Client: The target is arginine decarboxylase from Sulfoacidibacillus: MTFIHDIQEGVRHGIELEETSSETCICSVVTHEVTMYCNTLDDTETLHREIPEIAQHALIGVIFSRVPLHSFAVSETTRGVLHGLVCAGLDVSYVTRSVSQGIREALSLYDRYSPEMEQAIHQGVQQALRDLGMKRLEDDQALDLPGYFVNQTATFGLARF

The starting minibinder is: SELERRAREILRQPIAKIIKRVKEQNRRNSGAMSEEELEQEIAQQTEFVRKALPLEIIIRFAQ

Co-folded model of the target and the binder:
């Protein structure tokens, strides 16, 4: 029933349902569509492999909506994908690079990638981390690599040595 | 309402998944969190889900 391509149309449609404040709903709409798709998957390994494509479909949905593709739209899409993956049970520290890569690839596909858009991706990641109470992790986390687990955080109460 | 009830049912799965993830991560880290710390972390993550998936958005997509 729900296929990965459905994320794109669901995001486009959900944004256009908001007659008066289309940019302000991007994060919530993307979160919803990503969560619903991810909940159709039984296999976490498959979900991890699909993350860049999930992010691509989310941004393409925004691109095809009536919302102009400004930096804020890119930032909120990035934030919404991360929110949706966390709501699907994934650890945000493992997925930020894959999400960023997917957004970057979708921007490149439509000839919209730029240093400004790269900064918009970064801001979306930082806002998502703040939403999770993980803002200070940048200084305490030396590595943010795909597929690596970094111990600790006040958010999880994880021990350090 | 009926739509609110359906939306709350839809929200149950994300909440269940985040609770499972927190518990699994705690086990991977040899139970580093106490029972009290684990409950507090679960409550915090559950609240995040409610903020990230507002009922009004779920209701809009449910019909």
């Amino acid at each position: 029933m729900t296929f990965i391509h459905d994320i794109q149309e669901g995001v486009r449609h959900g944004i256009e349902l908001e007659e008066t404040s289309s940019e302000t709903c991007i994060c919530s709409v993307v979160t919803h569509e990503v969560t619903m798709y991810c909940n159709t998957l039984d296999d976490t390994e498959t979900l991890h492999r699909e993350i860049p494509e999930i992010a691509q479909h989310a941004l393409i949905g925004v691109i095809f909506s009536r919302v102009p593709l400004h930096s804020f739209a890119v930032s909120e899409t990035t934030r919404g994908v991360l929110h949706g993956l966390v709501c699907a049970g994934l650890d945000v520290s493992y997925v930020t690079r894959s999400v960023s890569q997917g957004i970057r690839e979708a921007l490149s596909l439509y000839d919209r990638y730029s240093p400004e858009m790269e900064q918009a991706i970064h801001q979306g990641v930082q806002q998502a981390l703040r939403d999770l109470g993980m803002k200070r992790l940048e200084d305490d986390q030396a590595l943010d690599l795909p597929g690596y687990f970094v111990n600790q955080t006040a958010t999880f109460g994880l021990a350090r040595f | 309402s009926e739509l609110e009830r359906r939306a709350r049912e839809i929200l149950r799965q994300p909440i269940a998944k985040i609770i499972k993830r927190v518990k699994e991560q705690n086990r991977r880290n040899s139970g580093a969190m106490s029972e009290e710390e684990l409950e507090q972390e679960i409550a915090q993550q559950t609240e995040f889900v409610r903020k990230a998936l507002p009922l009004e958005i779920i209701i809009r997509f449910a019909q």

Consultant: All structures and binding effects here are computed predictions, not measurements.

Client: The first variant is Glu41Asp + Leu53Tyr. Binder Glu41, in helix 2, grazes target Thr155 and Phe156, while Leu53, in a loop, rests against target Thr31, His32, Thr35 and Cys87.

Consultant: Predicted affinity falls sharply, and no reliable pose emerges. Tyrosine may be too large for leucine's enclosed spot, though the edits cannot be separated. The starting design remains the template, the best so far.

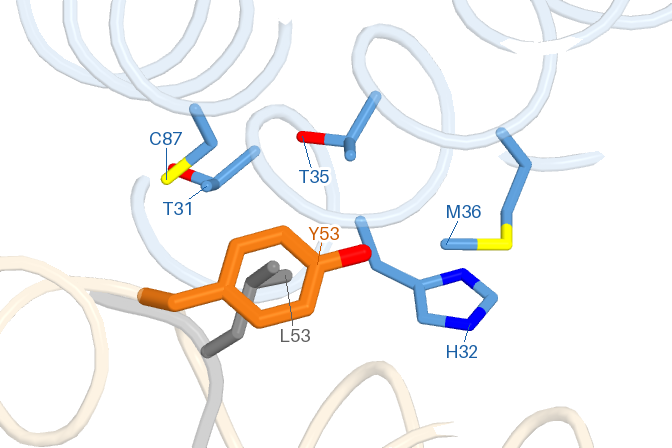
Leu53Tyr overlaid on the earlier pose, with the old side chain gray, the new one orange, and target Thr31, His32, Thr35, Met36 and Cys87 blue. Only one of the repeated predictions is pictured each time, with dashes for its possible hydrogen bonds; the text counts only contacts that most of the models share.

Client: What about Gln13Tyr + Arg60Tyr? Gln13, in helix 1, touches target Asn39. Arg60, in helix 3, lies against target Leu17 and forms a salt bridge with target Glu18.

Consultant: The calculation strongly disfavors the pair and cannot place it with confidence. Tyrosine cannot replace arginine's charge, a plausible cost, but either edit could be responsible.

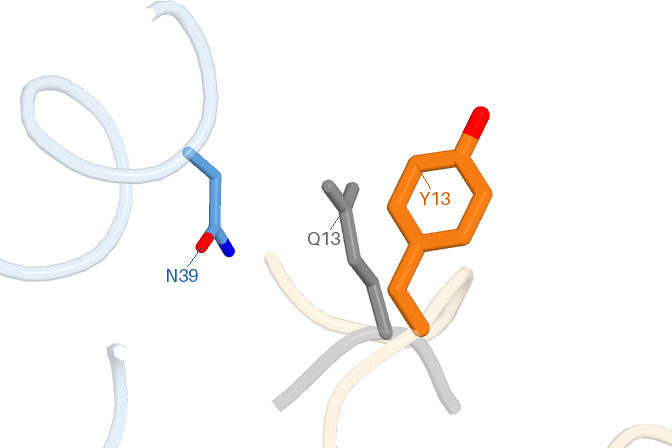
Gln13Tyr overlaid on the earlier pose, beside target Asn39.

Client: And Gln13Arg + Pro14Arg? Gln13 meets target Asn39, and its neighbor Pro14 sits against target Thr35 and Cys87.

Consultant: Predicted affinity drops steeply, with no dependable pose. Adjacent long, charged side chains may crowd a surface that accommodates compact proline.

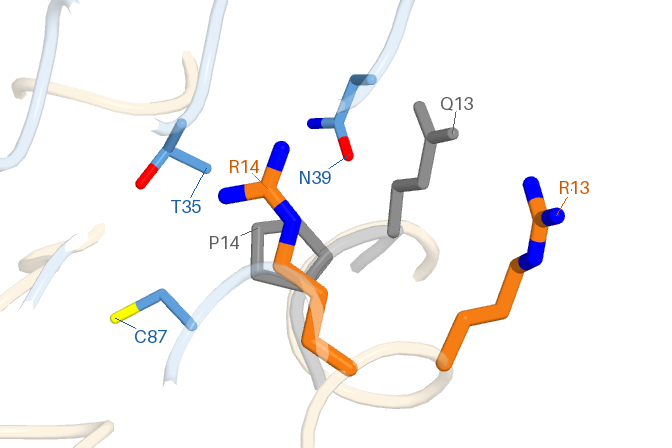
Gln13Arg + Pro14Arg with target Thr35, Asn39 and Cys87.

Client: Next is Pro14Val alone, replacing that same proline against target Thr35 and Cys87.

Consultant: Predicted affinity rises, and this becomes the template. Val14 keeps the Thr35 contact and the pose shifts, bringing binder Ile18 onto target Cys87. Binder Lys17 gains a hydrogen bond to the target's Leu41 backbone and a salt bridge to its Asp42. It gives up its hydrogen bond to target Asn39 and its contact with Ala88, and binder Gln13 leaves Asn39. Valine is compact and nonpolar but lacks proline's backbone constraint, which may let helix 1 settle differently.

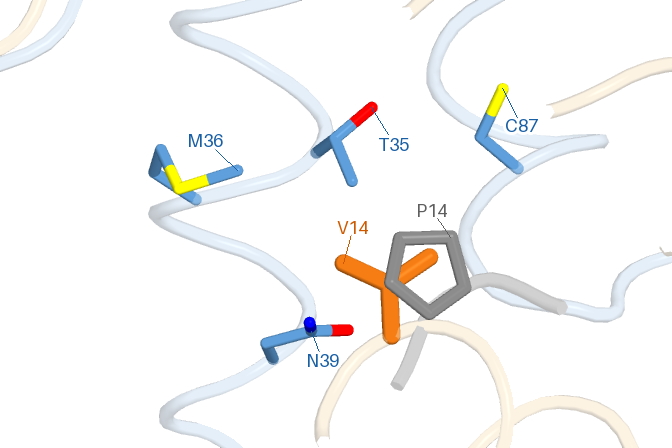
Pro14Val with target Thr35, Met36, Asn39 and Cys87.

Client: What does Gln40Glu do? Gln40, in helix 2, has no consistent target partner.

Consultant: Predicted affinity is essentially unchanged, so the template stays. Glu40 forms a salt bridge with target Arg160, but an exposed ion pair may gain little over contact with water.

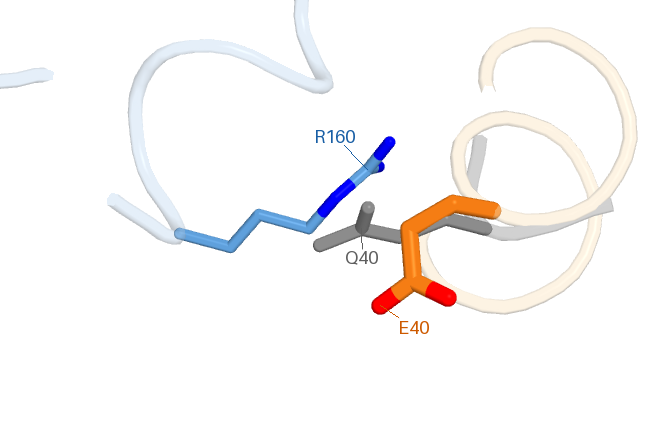
Gln40Glu with target Arg160.

Client: Consider Lys17Asn + Val49Ile. Lys17 reaches target Asn39, the Leu41 backbone and Asp42, while Val49, in helix 2, touches target Cys87.

Consultant: This is heavily disfavored by the calculation, and its placement is uncertain. Asparagine lacks lysine's reach and charge, and isoleucine adds bulk near Cys87. Either could matter.

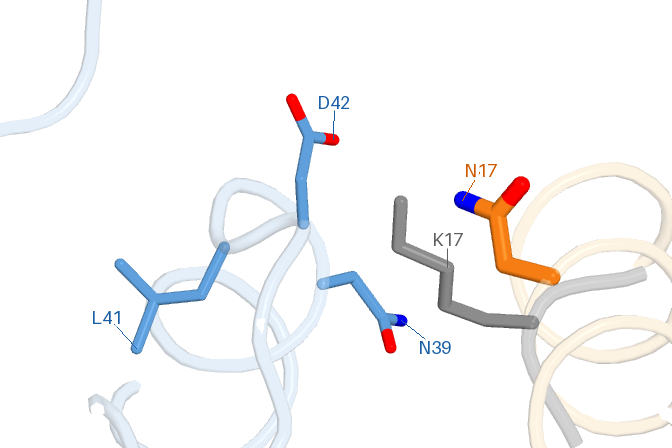
Lys17Asn with target Asn39, Leu41 and Asp42.

Client: How about Leu53His? In the template, Leu53 nestles against target His32 and Thr35.

Consultant: Predicted affinity falls a long way, leaving no trustworthy pose. Together with the earlier tyrosine variant, this suggests the site suits an aliphatic side chain better than a flat ring bearing polar atoms.

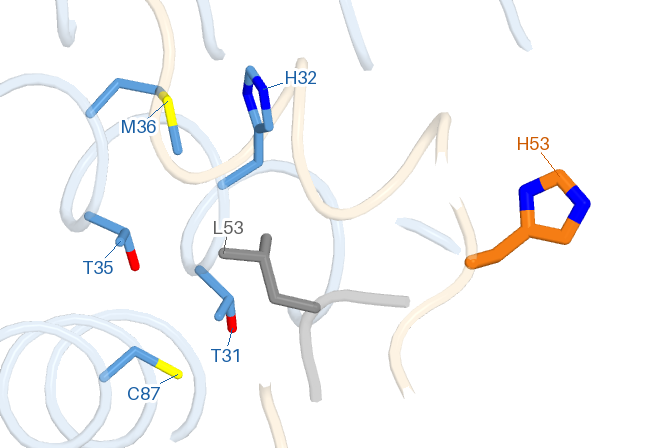
Leu53His overlaid on the earlier pose, among target Thr31, His32, Thr35, Met36 and Cys87.

Client: Then Val49Tyr + Ile57Asp? Val49 contacts target Cys87, and Ile57, in helix 3, brushes target Ser28 and His32.

Consultant: The calculation disfavors it by a wide margin and finds no convincing pose. Tyrosine probably overfills valine's space, and aspartate puts a charge where a nonpolar group sat. Their shares are unknown.

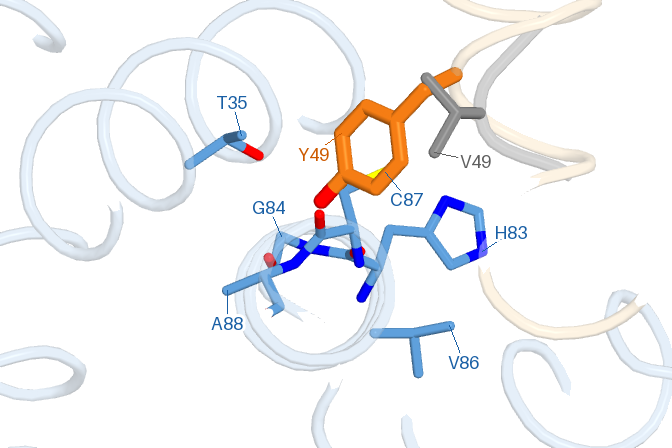
Val49Tyr overlaid on the earlier pose, near target Thr35, His83, Val86 and Cys87.

Client: What about Ala32Tyr? This binder loop residue makes no lasting target contact.

Consultant: Predicted affinity falls substantially. Tyr32 finds no steady partner either, while binder Glu24 loses its hydrogen bond to target Thr44 and binder Phe61 leaves target Ser28. The effect seems indirect, and the contacts do not explain its size.

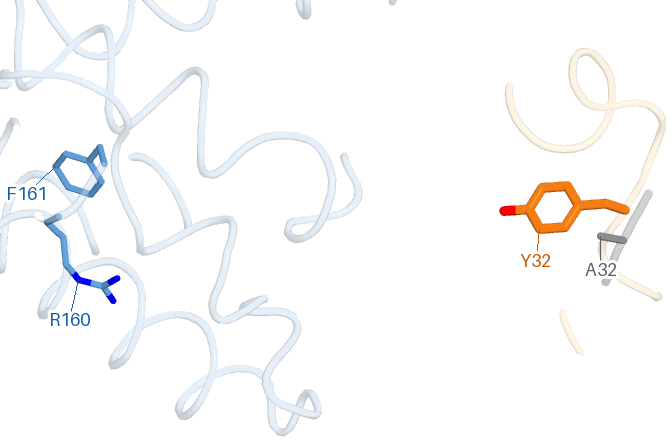
Ala32Tyr with target Arg160 and Phe161.

Client: Now Gln44Leu + Ile58Asn. Gln44, in helix 2, has no regular target contact, and Ile58, in helix 3, only skims target His32.

Consultant: A large fall in predicted affinity comes with an unresolved pose. Such sparse contacts offer little explanation. Losing nonpolar Ile58 might disturb the binder's own packing, but that is conjecture.

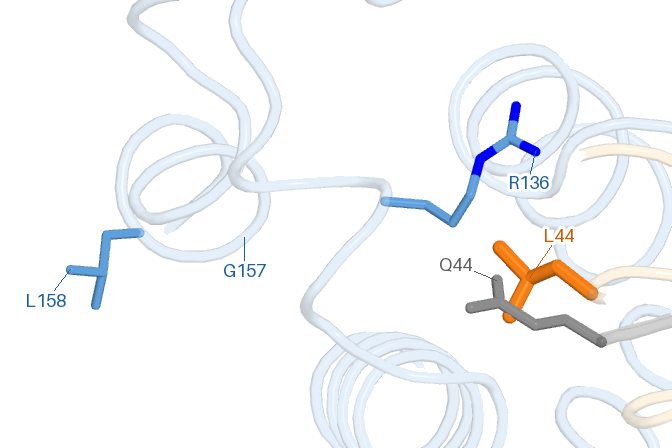
Gln44Leu with target Arg136, Gly157 and Leu158.

Client: And Glu41Lys? Binder Glu41 now makes only glancing contact with target Gly157.

Consultant: The calculation favors it, and it joins Val14 in the template. Lys41 forms a salt bridge with target Asp91. Binder Gln45 gains hydrogen bonds to the target backbone at Val86 and Leu90 and leans on Val86, although binder Phe61 leaves target Ser28. Reversing the charge likely turns repulsion from Asp91 into attraction, drawing helix 2 toward that loop.

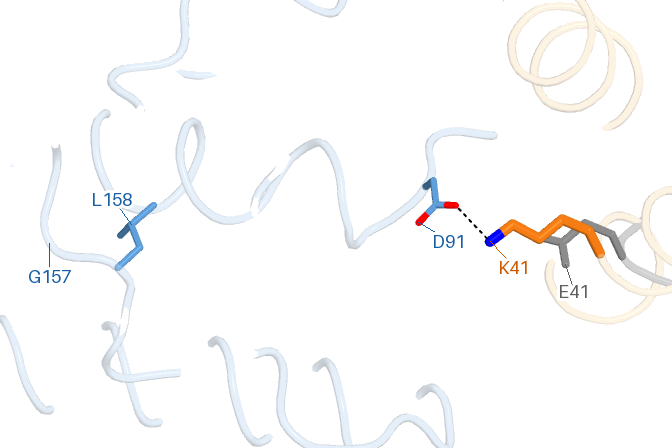
Glu41Lys with target Asp91, Gly157 and Leu158.

Client: What happens with Val49Ile by itself, where valine touches target Cys87?

Consultant: Predicted affinity drops markedly. Ile49 still meets Cys87, and binder Phe61 gains target Glu33. However, binder Lys20 loses its hydrogen bond to the target's Asp42 backbone, and binder Arg21 loses target Thr44 and Gly89. Even one extra carbon may be enough to dislodge helix 1, consistent with the earlier variants that enlarge position 49.

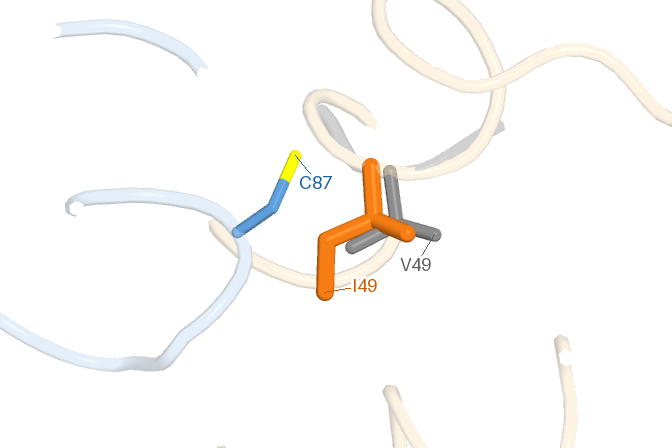
Val49Ile with target Cys87.

Client: And Met33Leu + Val49Ile? Met33 lies in a binder loop without a steady target partner, and Val49 again starts against target Cys87.

Consultant: This too is strongly disfavored by the calculation. Leu33 makes no stable contact, Ile49 stays on Cys87, and the pose shifts. Binder Ile57 and Phe61 gain target Ser28 and Glu33, respectively, but binder Lys17, Lys20 and Arg21 lose hydrogen bonds to target Leu41, Asp42 and Thr44. Val49Ile is the likely cause, given its result alone.

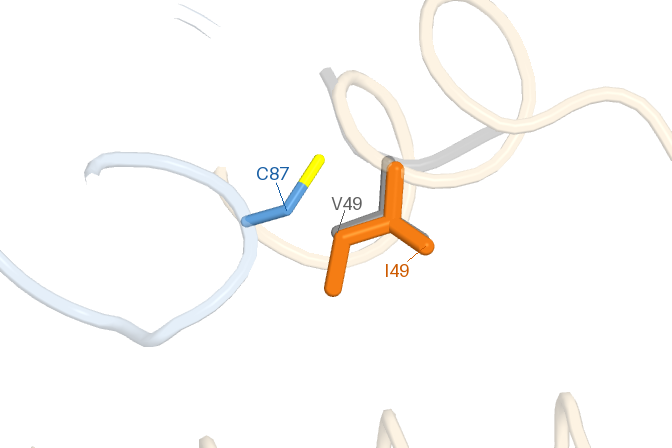
Val49Ile with target Cys87.

Client: What about Lys17Glu? The lysine lies along target Asn39, hydrogen-bonds to the Leu41 backbone and pairs with Asp42.

Consultant: Predicted affinity plunges, and no credible pose remains. Glutamate cannot donate that hydrogen bond and would repel Asp42. Like the asparagine variant, this points to a need for a long, positive side chain.

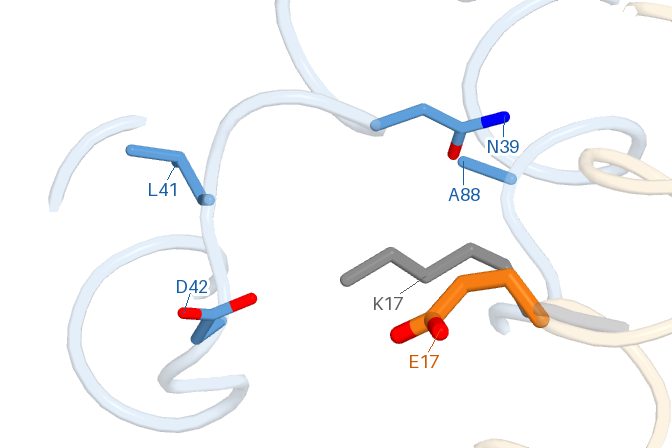
Lys17Glu overlaid on the earlier pose, near target Asn39, Leu41, Asp42 and Ala88.

Client: Next, Asn29Asp + Gln40Glu. Asn29, in helix 1, hydrogen-bonds to target Tyr94, while Gln40 has no fixed partner.

Consultant: Predicted affinity holds about level, and neither edit is kept. Asp29 retains the bond, presumably because either side chain can accept one from tyrosine. Glu40 finds no steady contact this time, and binder Phe61 loses target Val29.

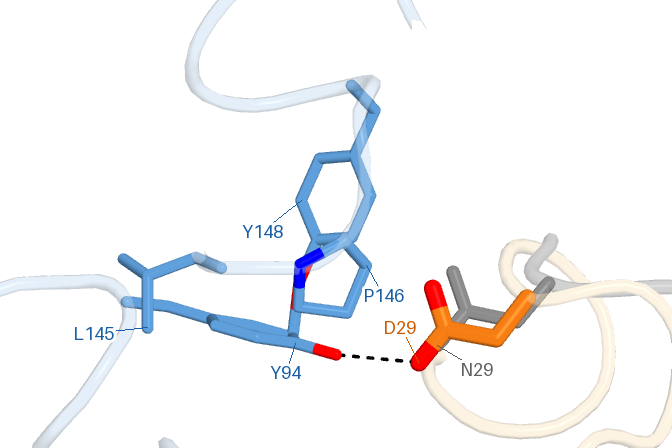
Asn29Asp with target Tyr94, Leu145, Pro146 and Tyr148.

Client: How does Arg28Lys fare? Arg28, in helix 1, lightly touches target Glu45.

Consultant: The calculation is indifferent, so arginine stays. Lys28 touches Glu45 just as lightly, and preserving the positive charge probably makes the two interchangeable here.

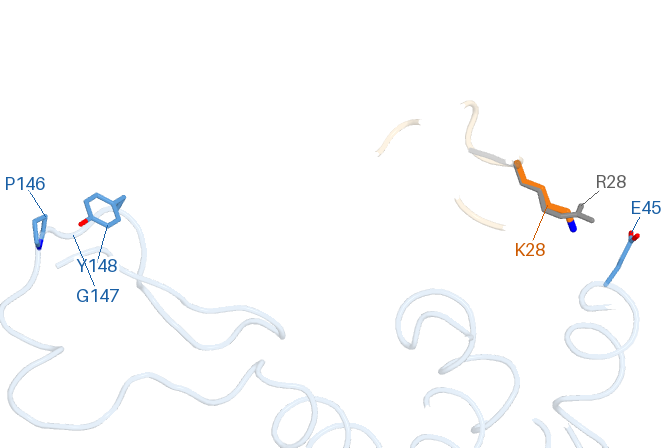
Arg28Lys with target Glu45, Pro146, Gly147 and Tyr148.

Client: What about Ile18Met + Met33Leu? Ile18, in helix 1, sits on target Cys87 and Gly89, and Met33 has no consistent target contact.

Consultant: Predicted affinity rises, and both edits enter the template. Met18 covers target Cys87, Ala88 and Gly89, while Leu33 remains without a partner. Binder Lys17 gains a hydrogen bond to the target's Asn39 backbone, Val22 reaches target Gly89, and Phe61 reaches target Glu33. In exchange, binder Lys20 and Arg21 lose their bonds to target Asp42 and Thr44, and Gln45 stops leaning on target Val86. Flexible methionine may follow this surface better than branched isoleucine, though no variant isolates its contribution.

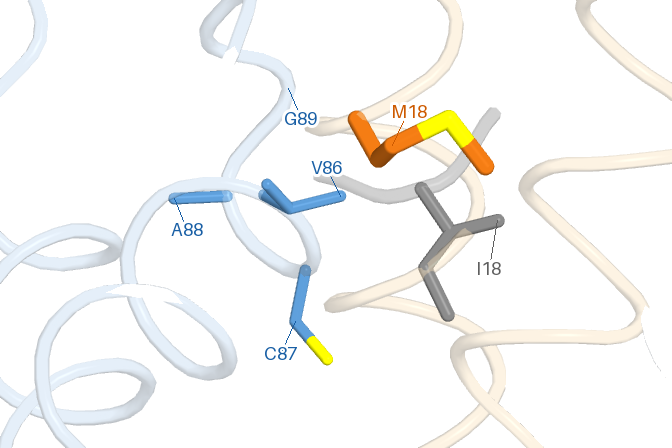
Ile18Met with target Val86, Cys87, Ala88 and Gly89.

Client: And Gly31Asn + Ile57Leu? Gly31, in a binder loop, has no lasting target contact, and Ile57 rests on target His32.

Consultant: Predicted affinity barely moves, so the template stands. Asn31 finds no partner, Leu57 touches target Ser28 as well as His32, and binder Arg21 picks up target Thr44 and Leu47. Added contacts need not improve a prediction.

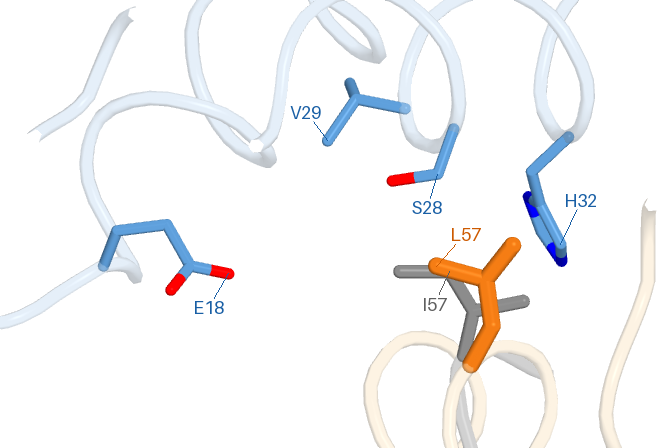
Ile57Leu with target Glu18, Ser28, Val29 and His32.

Client: What of Gln44Ala + Ile57Leu? Gln44 lacks a steady target partner, and Ile57 starts against target His32.

Consultant: The calculation shows no clear preference, and the edits are not adopted. Ala44 has no stable contact, Leu57 again spans target Ser28 and His32, and binder Gln45 settles back on target Val86. Position 57 seems to accept either aliphatic isomer.

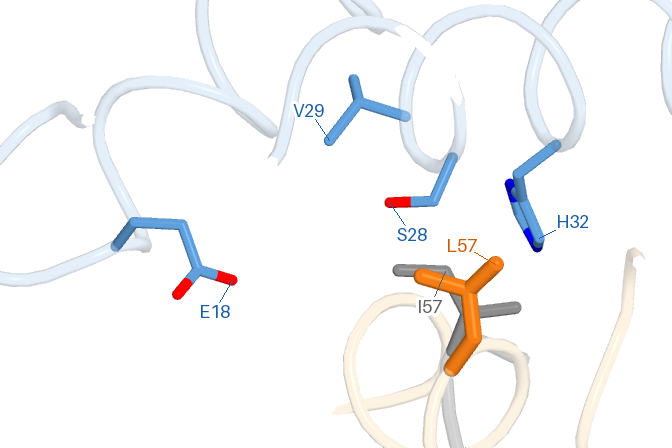
Ile57Leu with target Glu18, Ser28, Val29 and His32.

Client: Which design comes out best overall?

Consultant: The template carrying Pro14Val + Ile18Met + Met33Leu + Glu41Lys. Its predicted affinity is far above the start's, and its interface is modelled with confidence. Its sequence is: SELERRAREILRQVIAKMIKRVKEQNRRNSGALSEEELEQKIAQQTEFVRKALPLEIIIRFAQ

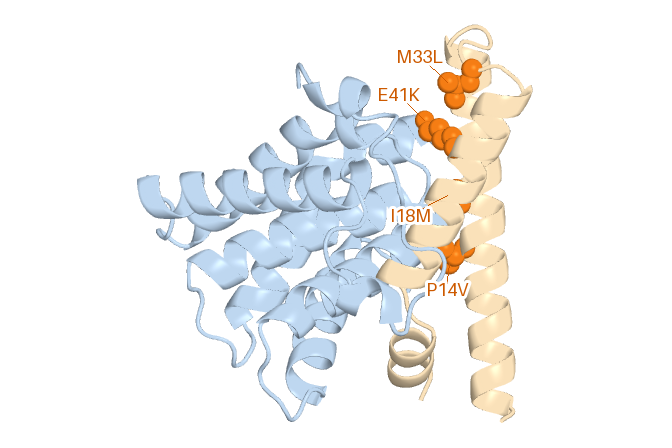
The final complex, with the target pale blue, the binder pale orange, and side chains that differ from the start as orange spheres.

Client: So what does this target want from a binder?

Consultant: The predictions favor closely fitted nonpolar side chains against its helices: compact Val14 on target Thr35, Val49 on Cys87, Leu53 on His32 and Thr35, and isoleucine or leucine at 57 on His32. Binder Met18 spreads over target Cys87 to Gly89. Binder Phe48, against target His83, Val86, Cys87 and Leu132, and Phe61, against target Gly14, Val29, His32 and Glu33, provide aromatic packing, though neither is varied.

Around that core, the predictions favor positive residues facing the target's acids, most clearly Lys17 toward Asp42 and Lys41 toward Asp91. Binder Arg60 and Arg28 likewise pair with target Glu18 and Glu45, and binder Lys17, Arg21 and Gln45 hydrogen-bond to the target's backbone.

They disfavor anything larger than valine tried at 49, polar rings at 53, a negative charge at 17, and tyrosine at 32, even though that loop position has no steady contact with the target.